An aspartate on an exposed helix sits at the heart of this site, with hydrophobic side chains beside it and more acidic ones on either flank. It belongs to the target, a GGDEF domain-containing protein from Pseudomonadota.

Target sequence: MPNRALFFDRFQQVIAQSLRNKKKTALLFIDLDGFKRVNDTLGHDAGDSVLKAVANRLTSLVRKSDTVARLGGDEFVLLLREVELVQDVLNMAQKIIDTLGKKVQLESGEAPKIGASIGISICPDNGVNLDELLMAADQAMYQSKERGKNTFTLAAVIEK

The starting design is a 94-residue helical minibinder: MSTEEAMEELRKELEEMFELFEKDIEFVGQDVESYLELVKKDPERFERFIDWLDERLVRKAEENGEEEKKKEVIKFFKKLKKAFKKVVEVMKKE

Predicted starting complex, target first:
């Protein structure tokens, strides 16, 4: 994936800013439910068109100051900075699910649907280090998959 | 065995981790030196992170039906964790 090093640097900078200005940062891991089936049944060109549509939809949902990146395959990550209320992140996660669940109109005439399983971690609630935030978001995303997919999970605060 | 010698063994395993799984772990944005520094500063945090990487790589291999890759992950992380535990053991003695 091009610019993975750029995402990592941006993430580190945003965490540092959050700690300085005492505003939260949210990390959202997004896995596309049913994407393998699109590739298997409609071909890789259809899969690529779906990925482009997802990227466009995600970019349209976030502010210019937020970051959208693709990690590879069917995984995306969002970095939402200067979060005032955790509830706003949850509302965004639901909006992403609703938006990504809309059919993707292909030139072939097919209109596949996908879902999204989302995991959310919050700096500093779930940690102040990149590794901790990545771990928490990934684990929460996996919980969304186990809970039936097409939903989100906010990472739990780690017990002492 | 000295702490330096144990750390060098761990370095070799971390270098192998990047050789074997580079594309799978590059999104983390860390390098071998960063991991070695973490071991010195906070070995428990390193252990949690490595346990998570192990679990994630196994899960991804299972989801993709990559049975040989799954076996490689299991075998490698057993070896990596053994090298890490040796570092912790030696550091306690010093």

Every structure and every shift in binding described here is computed, not measured.

That aspartate is the target's Asp138. The binder's third helix meets it with a hydrogen bond from Trp52 and salt bridges from Arg56 and Arg59, while the first helix reaches the target's Arg4, Leu71 and Leu134. Each step makes substitutions in the parent sequence, meaning the best design so far, and is judged against it.

## Step 1: Q30F and L57M

The binder's loop residue Gln30 grazes the target's Phe8 and Leu130, while Leu57 in helix 3 has no lasting target contact. The pair is predicted to be harmless but no real help, so the parent sequence stays. Phe30 settles against target Asp131, and the binder's Phe49 loses its packing with target Met135, so gain and loss may cancel.

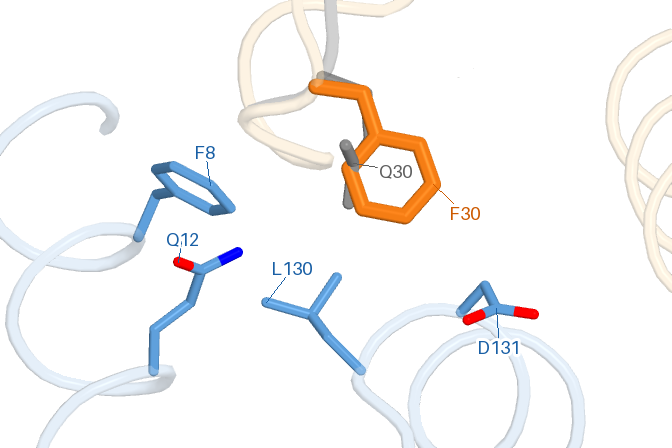
Q30F near target Phe8, Leu130 and Asp131, with the old side chain gray, the new one orange and target residues blue. Dashes in these pictures mark polar contacts in a single prediction; a bond that most other predictions lack is treated as absent in the text.

## Step 2: F27Y and W52Y

Phe27 in binder helix 1 rests on the target's Leu71 and Leu134. The binder's Trp52 covers target Leu134, Met135 and Asp138, hydrogen-bonding to the last. Predicted binding is stronger, and both substitutions enter the parent sequence.

Tyr27 now lies against target Phe29 and Leu71, while Tyr52 gives up Leu134 but keeps its other contacts. Tyrosine offers both a ring and a hydrogen-bond donor, which may suit this boundary between hydrophobic and acidic surface, though neither substitution can be credited alone.

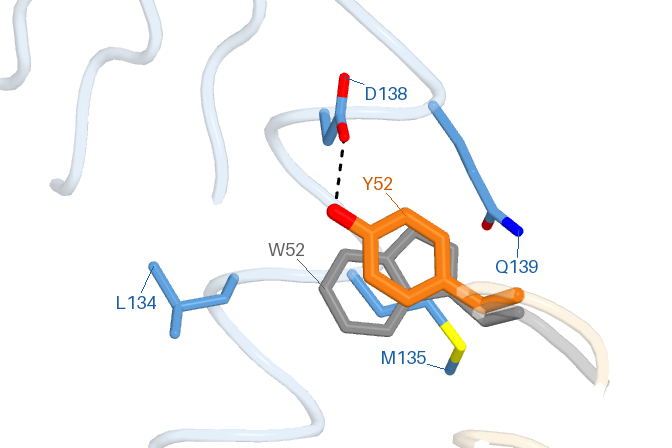
W52Y beside target Leu134, Met135 and Asp138.

## Step 3: R45K and R59H

In binder helix 3, Arg45 forms a salt bridge with target Asp131 and leans on Asn129 and Glu132, while Arg59 pairs with target Asp138 and lies against Tyr142. The modelled interface deteriorates sharply. Lys45 bridges to both Asp131 and Glu132, but His59 keeps only Tyr142. Histidine is short and mostly neutral, so the lost salt bridge is a likely cost. The binder's Glu63 also comes close to the like-charged target Asp31.

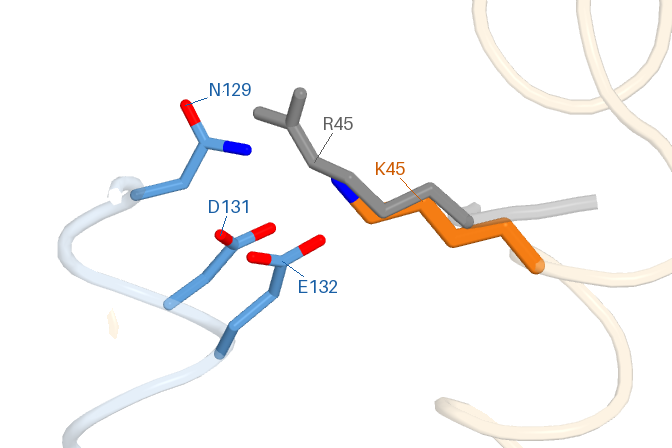
R45K among target Asn129, Asp131 and Glu132.

## Step 4: E26S and R45L

Glu26 in binder helix 1 packs and forms a salt bridge with target Arg4, and the binder's Arg45 pairs with target Asp131. These substitutions are expected to reduce affinity greatly. Ser26 makes only a backbone hydrogen bond to Arg4, and Leu45 touches target Asn129 and Glu132 without offering a charge. Losing both salt bridges probably outweighs a new one between binder Arg48 and target Glu132.

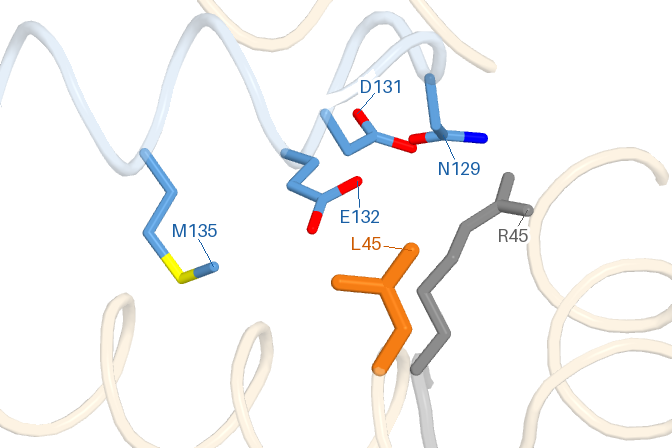
R45L with target Asn129, Asp131, Glu132 and Met135.

## Step 5: F49S and Y52D

These aromatic residues lie a turn apart on binder helix 3, Phe49 over target Asp131 and Met135, and Tyr52 over Met135 and Asp138. Predicted binding is far weaker. The variant cannot be placed reliably on the target, so its contacts are unknown. Plausibly, removing both rings strips away central packing while Asp52 brings a negative charge toward Asp138.

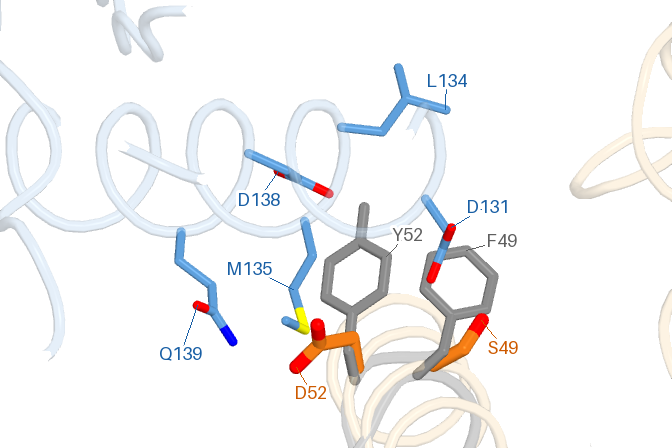
Y52D and F49S laid onto the earlier design's pose, near target Asp131, Met135 and Asp138.

## Step 6: E26Q and R59K

The binder's Glu26 pairs with target Arg4, and its Arg59 engages target Asp138 and Tyr142. The combination is predicted to be very harmful. Gln26 still lies against Arg4, and Lys59 against Tyr142, but both salt bridges disappear. Glutamine lacks the charge, and lysine may lack the reach or geometry of arginine, so even chemically similar replacements can be costly.

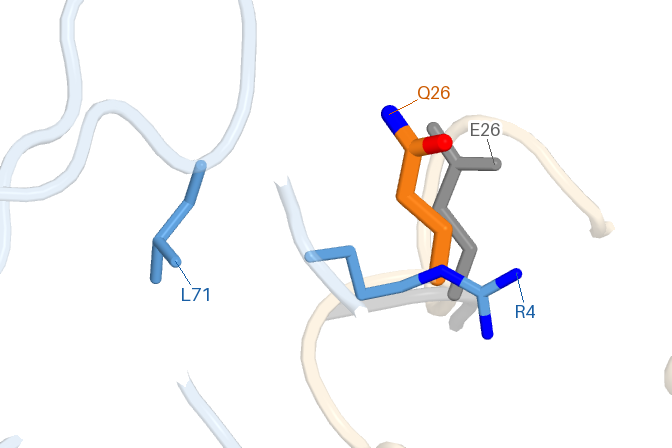
E26Q near target Arg4 and Leu71.

## Step 7: Y27W and R45Y

The binder's Tyr27 sits on target Phe29 and Leu71, while its Arg45 contacts target Asn129, Asp131 and Glu132. A large loss of affinity is expected. Trp27 rests on target Leu134 instead, and Tyr45 retains only Glu132. The missing salt bridge to Asp131 is a likely cause, although the shifted packing at position 27 may contribute.

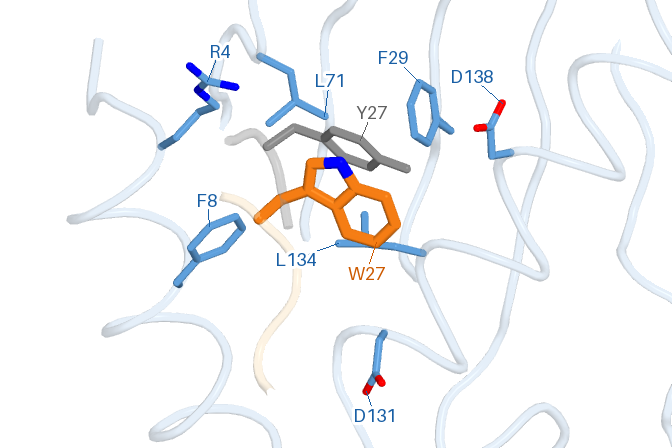
Y27W amid target Phe8, Phe29, Leu71 and Leu134.

## Step 8: R45Y and E63V

The binder's Arg45 pairs with target Asp131, while Glu63, farther along helix 3, just brushes target Tyr142 and Lys145. Predicted binding is much weaker, and no trustworthy arrangement of the complex emerges. Since step 7 also contains R45Y, suspicion falls on the loss of arginine, but an effect of Val63 cannot be excluded.

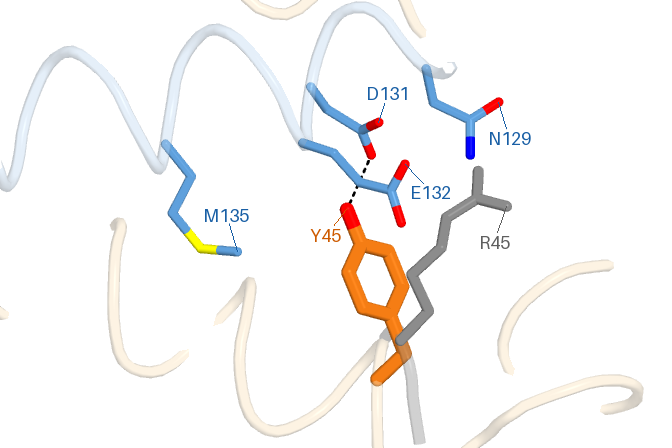
R45Y with target Asn129, Asp131 and Glu132.

## Step 9: R45K and F49N

The binder's Arg45 and Phe49 converge on target Asp131, with the ring also covering Met135. Here the modelled interface deteriorates severely. Lys45 keeps the salt bridge but loses the packing with target Asn129 and Glu132, and Asn49 hardly reaches the surface. Charge pairing alone seems insufficient without close packing around it, even though binder Lys60 gains a bridge to target Asp74.

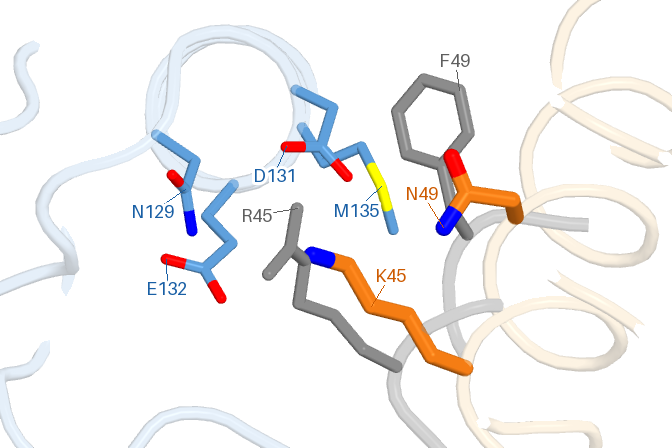
R45K and F49N facing target Asn129, Asp131, Glu132 and Met135.

## Step 10: E26K and R48K

The binder's Glu26 pairs with target Arg4, whereas Arg48 in helix 3 only skims target Glu132 and Met135. Predicted binding is weaker. Lys48 gains packing against Met135, but Lys26 scarcely meets Arg4. The charge reversal probably explains the loss, since it turns an attraction into a repulsion.

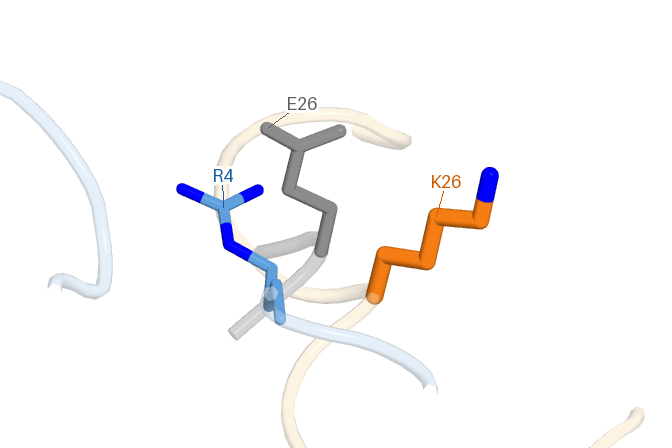
E26K opposite target Arg4.

## Step 11: Y27W and F49V

The binder's Tyr27 contacts target Phe29 and Leu71, and its Phe49 contacts target Asp131 and Met135. Together the substitutions are predicted to be harmful. Trp27 keeps both partners and adds target Phe8 and Leu134, but the short Val49 misses Met135, and binder Lys60 loses a salt bridge to target Asp31. Broader packing at position 27 apparently does not repay these losses.

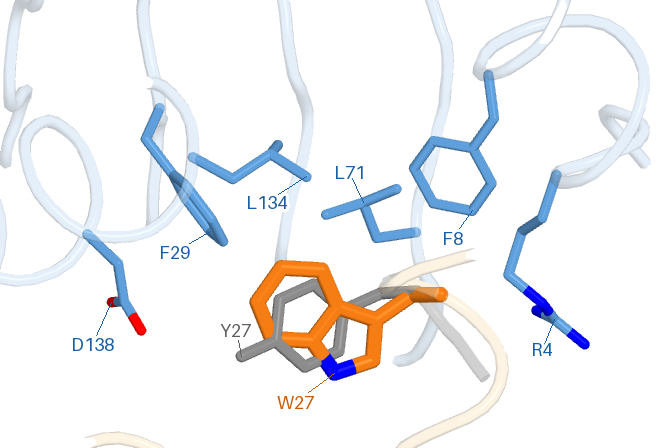
Y27W with target Phe8, Phe29, Leu71 and Leu134.

## Step 12: Q30F and R48K

In the parent sequence, the loop residue Gln30 has no persistent target contact, and Arg48 lightly touches target Glu132 and Met135. The modelled interface improves, and both substitutions are carried forward.

Phe30 packs against target Phe8 and Asp131, and Lys48 against Met135, probably burying more nonpolar surface at the rim. Each has appeared before without a net gain, Q30F in step 1 and R48K in step 10. Their companions or the surrounding sequence may have masked a benefit, and their separate contributions remain unknown.

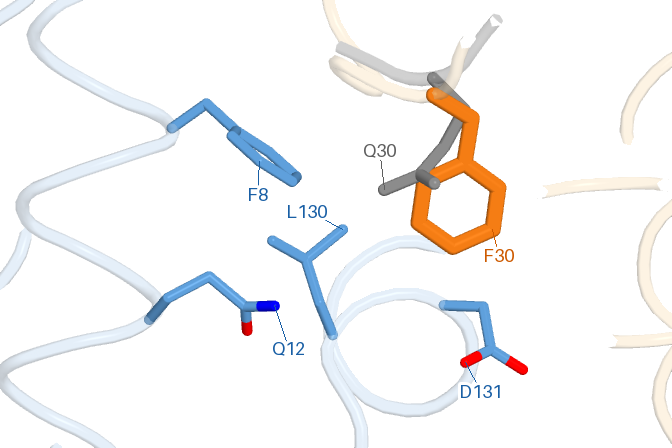
Q30F beside target Phe8, Gln12, Leu130 and Asp131.

## Step 13: R45H and E55L

In the new parent sequence, Arg45 rests on target Asn129 and pairs with Asp131, while Glu55 in helix 3 grazes target Gln139. The change is expected to reduce affinity substantially. His45 trades the salt bridge for a hydrogen bond, and Leu55 finds no stable partner. Weaker charge pairing is a likely cause, especially as binder Arg59 also loses its bridge to target Asp138.

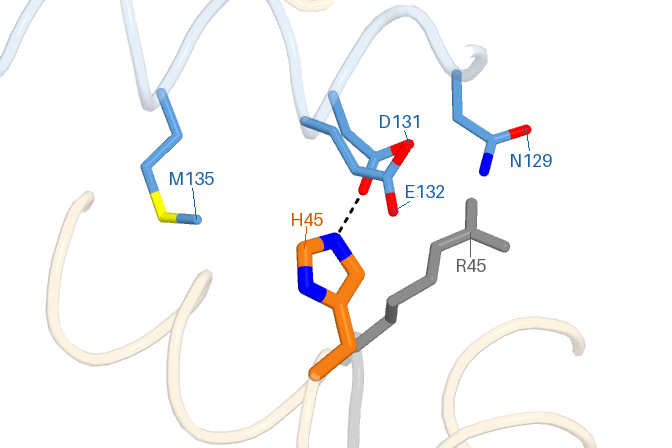
R45H near target Asn129, Asp131, Glu132 and Met135.

## Step 14: E55I and R59Y

The binder's Glu55 makes marginal contact with target Gln139, and its Arg59 engages target Asp138 and Tyr142. Predicted binding becomes far weaker. Ile55 makes no lasting contact, Tyr59 keeps only Tyr142, and binder Lys48 leaves target Met135. As with histidine and lysine at position 59, the packing survives without the salt bridge, suggesting that the bridge is what makes arginine valuable.

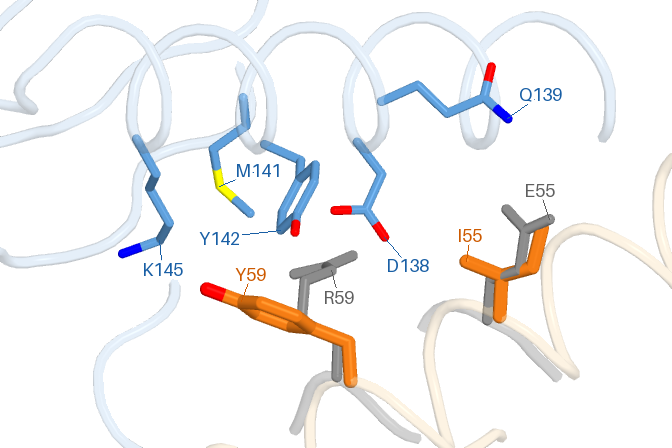
R59Y and E55I with target Asp138, Gln139 and Tyr142.

## Step 15: Y52W and K71E

The binder's Tyr52 covers target Met135 and hydrogen-bonds to Asp138, while Lys71 in binder helix 4 has no regular target partner. This pair is predicted to be strongly harmful. Trp52 keeps those contacts and regains target Leu134, but binder Tyr27 loses target Phe29, and binder Lys48 loses Met135. The larger ring may disturb its neighbors, or Glu71 may lessen attraction to this acidic site.

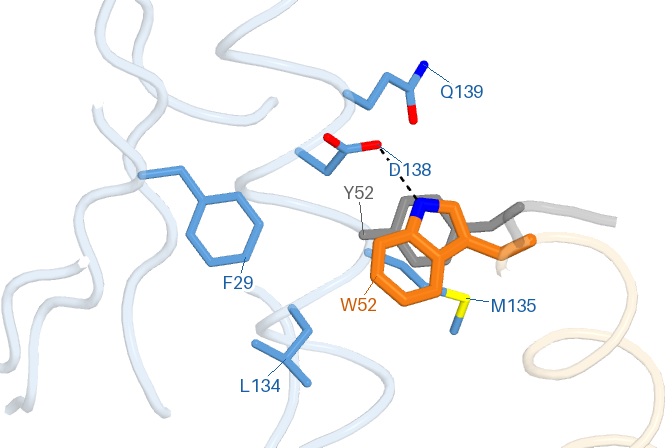
Y52W among target Phe29, Leu134, Met135 and Asp138.

## Step 16: L38W and E63D

Leu38 in binder helix 2 just reaches target Asp131, and the binder's Glu63 skims target Lys36, Tyr142 and Lys145. The modelled interface deteriorates. Trp38 now packs against Asp131, while Asp63 only brushes Tyr142. Binder Phe30 and Lys48 lose their packing with Asp131 and Met135 respectively, so the tryptophan may be competing for surface already in use.

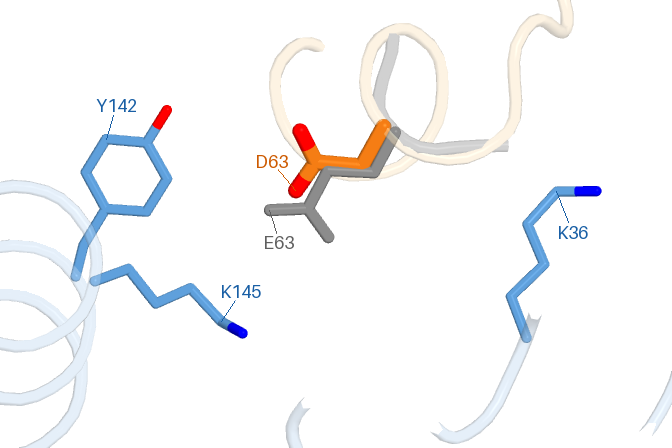
E63D near target Lys36, Tyr142 and Lys145.

## Step 17: R45H and E63S

The binder's Arg45 engages target Asn129 and Asp131, and its Glu63 lies loosely by target Lys36, Tyr142 and Lys145. Affinity is expected to fall steeply. His45 hydrogen-bonds to Asp131 and rests on target Glu132, while Ser63 only grazes Lys36. The resemblance to step 13 suggests that a hydrogen bond is a poor replacement for this salt bridge.

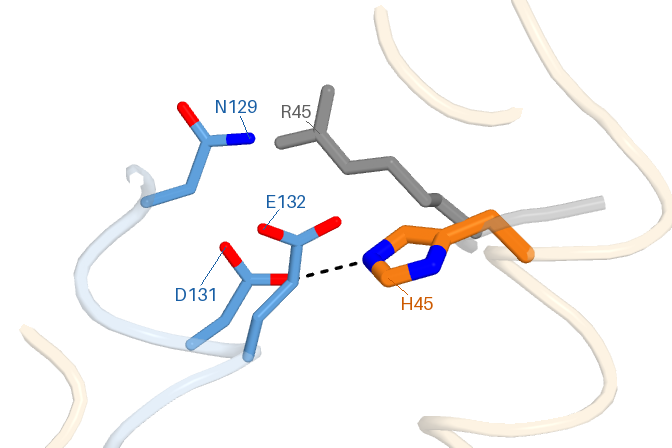
R45H beside target Asn129, Asp131 and Glu132.

## Step 18: V28Q and E63R

Val28 in binder helix 1 lightly touches target Phe8, Leu130 and Leu134, as binder Glu63 does target Lys36, Tyr142 and Lys145. Predicted binding is much weaker, and the parent sequence is kept. Gln28 makes the same faint contacts. Arg63 gains a salt bridge to target Asp31 but approaches the positive Lys145. That repulsion, or a polar amide beside a hydrophobic patch, may outweigh the gain.

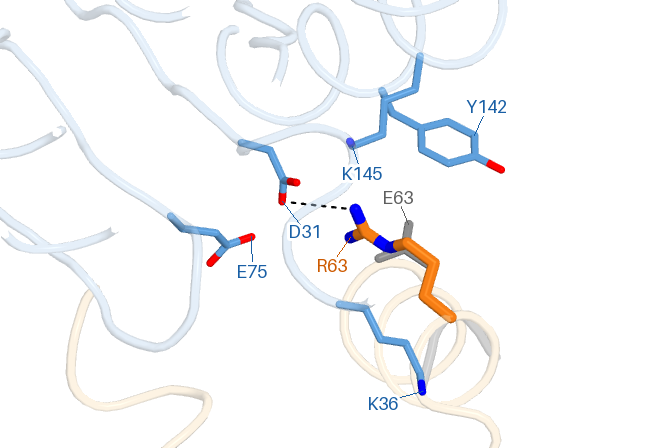
E63R amid target Asp31, Lys36 and Lys145.

## What the predictions favor

The best design is the one from step 12, which carries F27Y, Q30F, R48K and W52Y and is predicted to bind more strongly than the start, with a confidently modelled interface.

Final sequence: MSTEEAMEELRKELEEMFELFEKDIEYVGFDVESYLELVKKDPERFEKFIDYLDERLVRKAEENGEEEKKKEVIKFFKKLKKAFKKVVEVMKKE

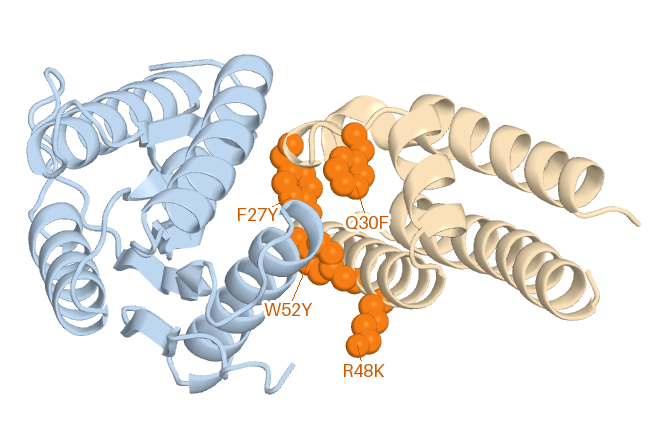
The final complex, with the target pale blue, the binder pale orange and side chains that differ from the start as orange spheres.

Because substitutions come in pairs, preferences at single positions are inferences. The predictions favor aromatic binder residues over the target's hydrophobic surface: Tyr27 on Phe29, Leu71 and Leu134, Phe30 on Phe8, and Phe49 and Tyr52 on Met135, with Lys48 alongside. Tyr52 also supplies a hydrogen bond to target Asp138.

Around these rings, they favor matched charges. The binder's Glu26 pairs with target Arg4, its Arg45 with Asp131, and its Arg59 with Asp138. Binder Arg56 and Lys60, never varied, add salt bridges across the acidic patch around target Glu75.

The predictions argue against replacing arginine at binder positions 45 or 59, even with lysine, removing the negative charge at 26, or trading the rings at 49 and 52 for small side chains. Variants with tryptophan at 27, 38 or 52, or with Glu63 replaced, also fare worse. A new contact appears most useful when it leaves the existing salt bridges and packing intact.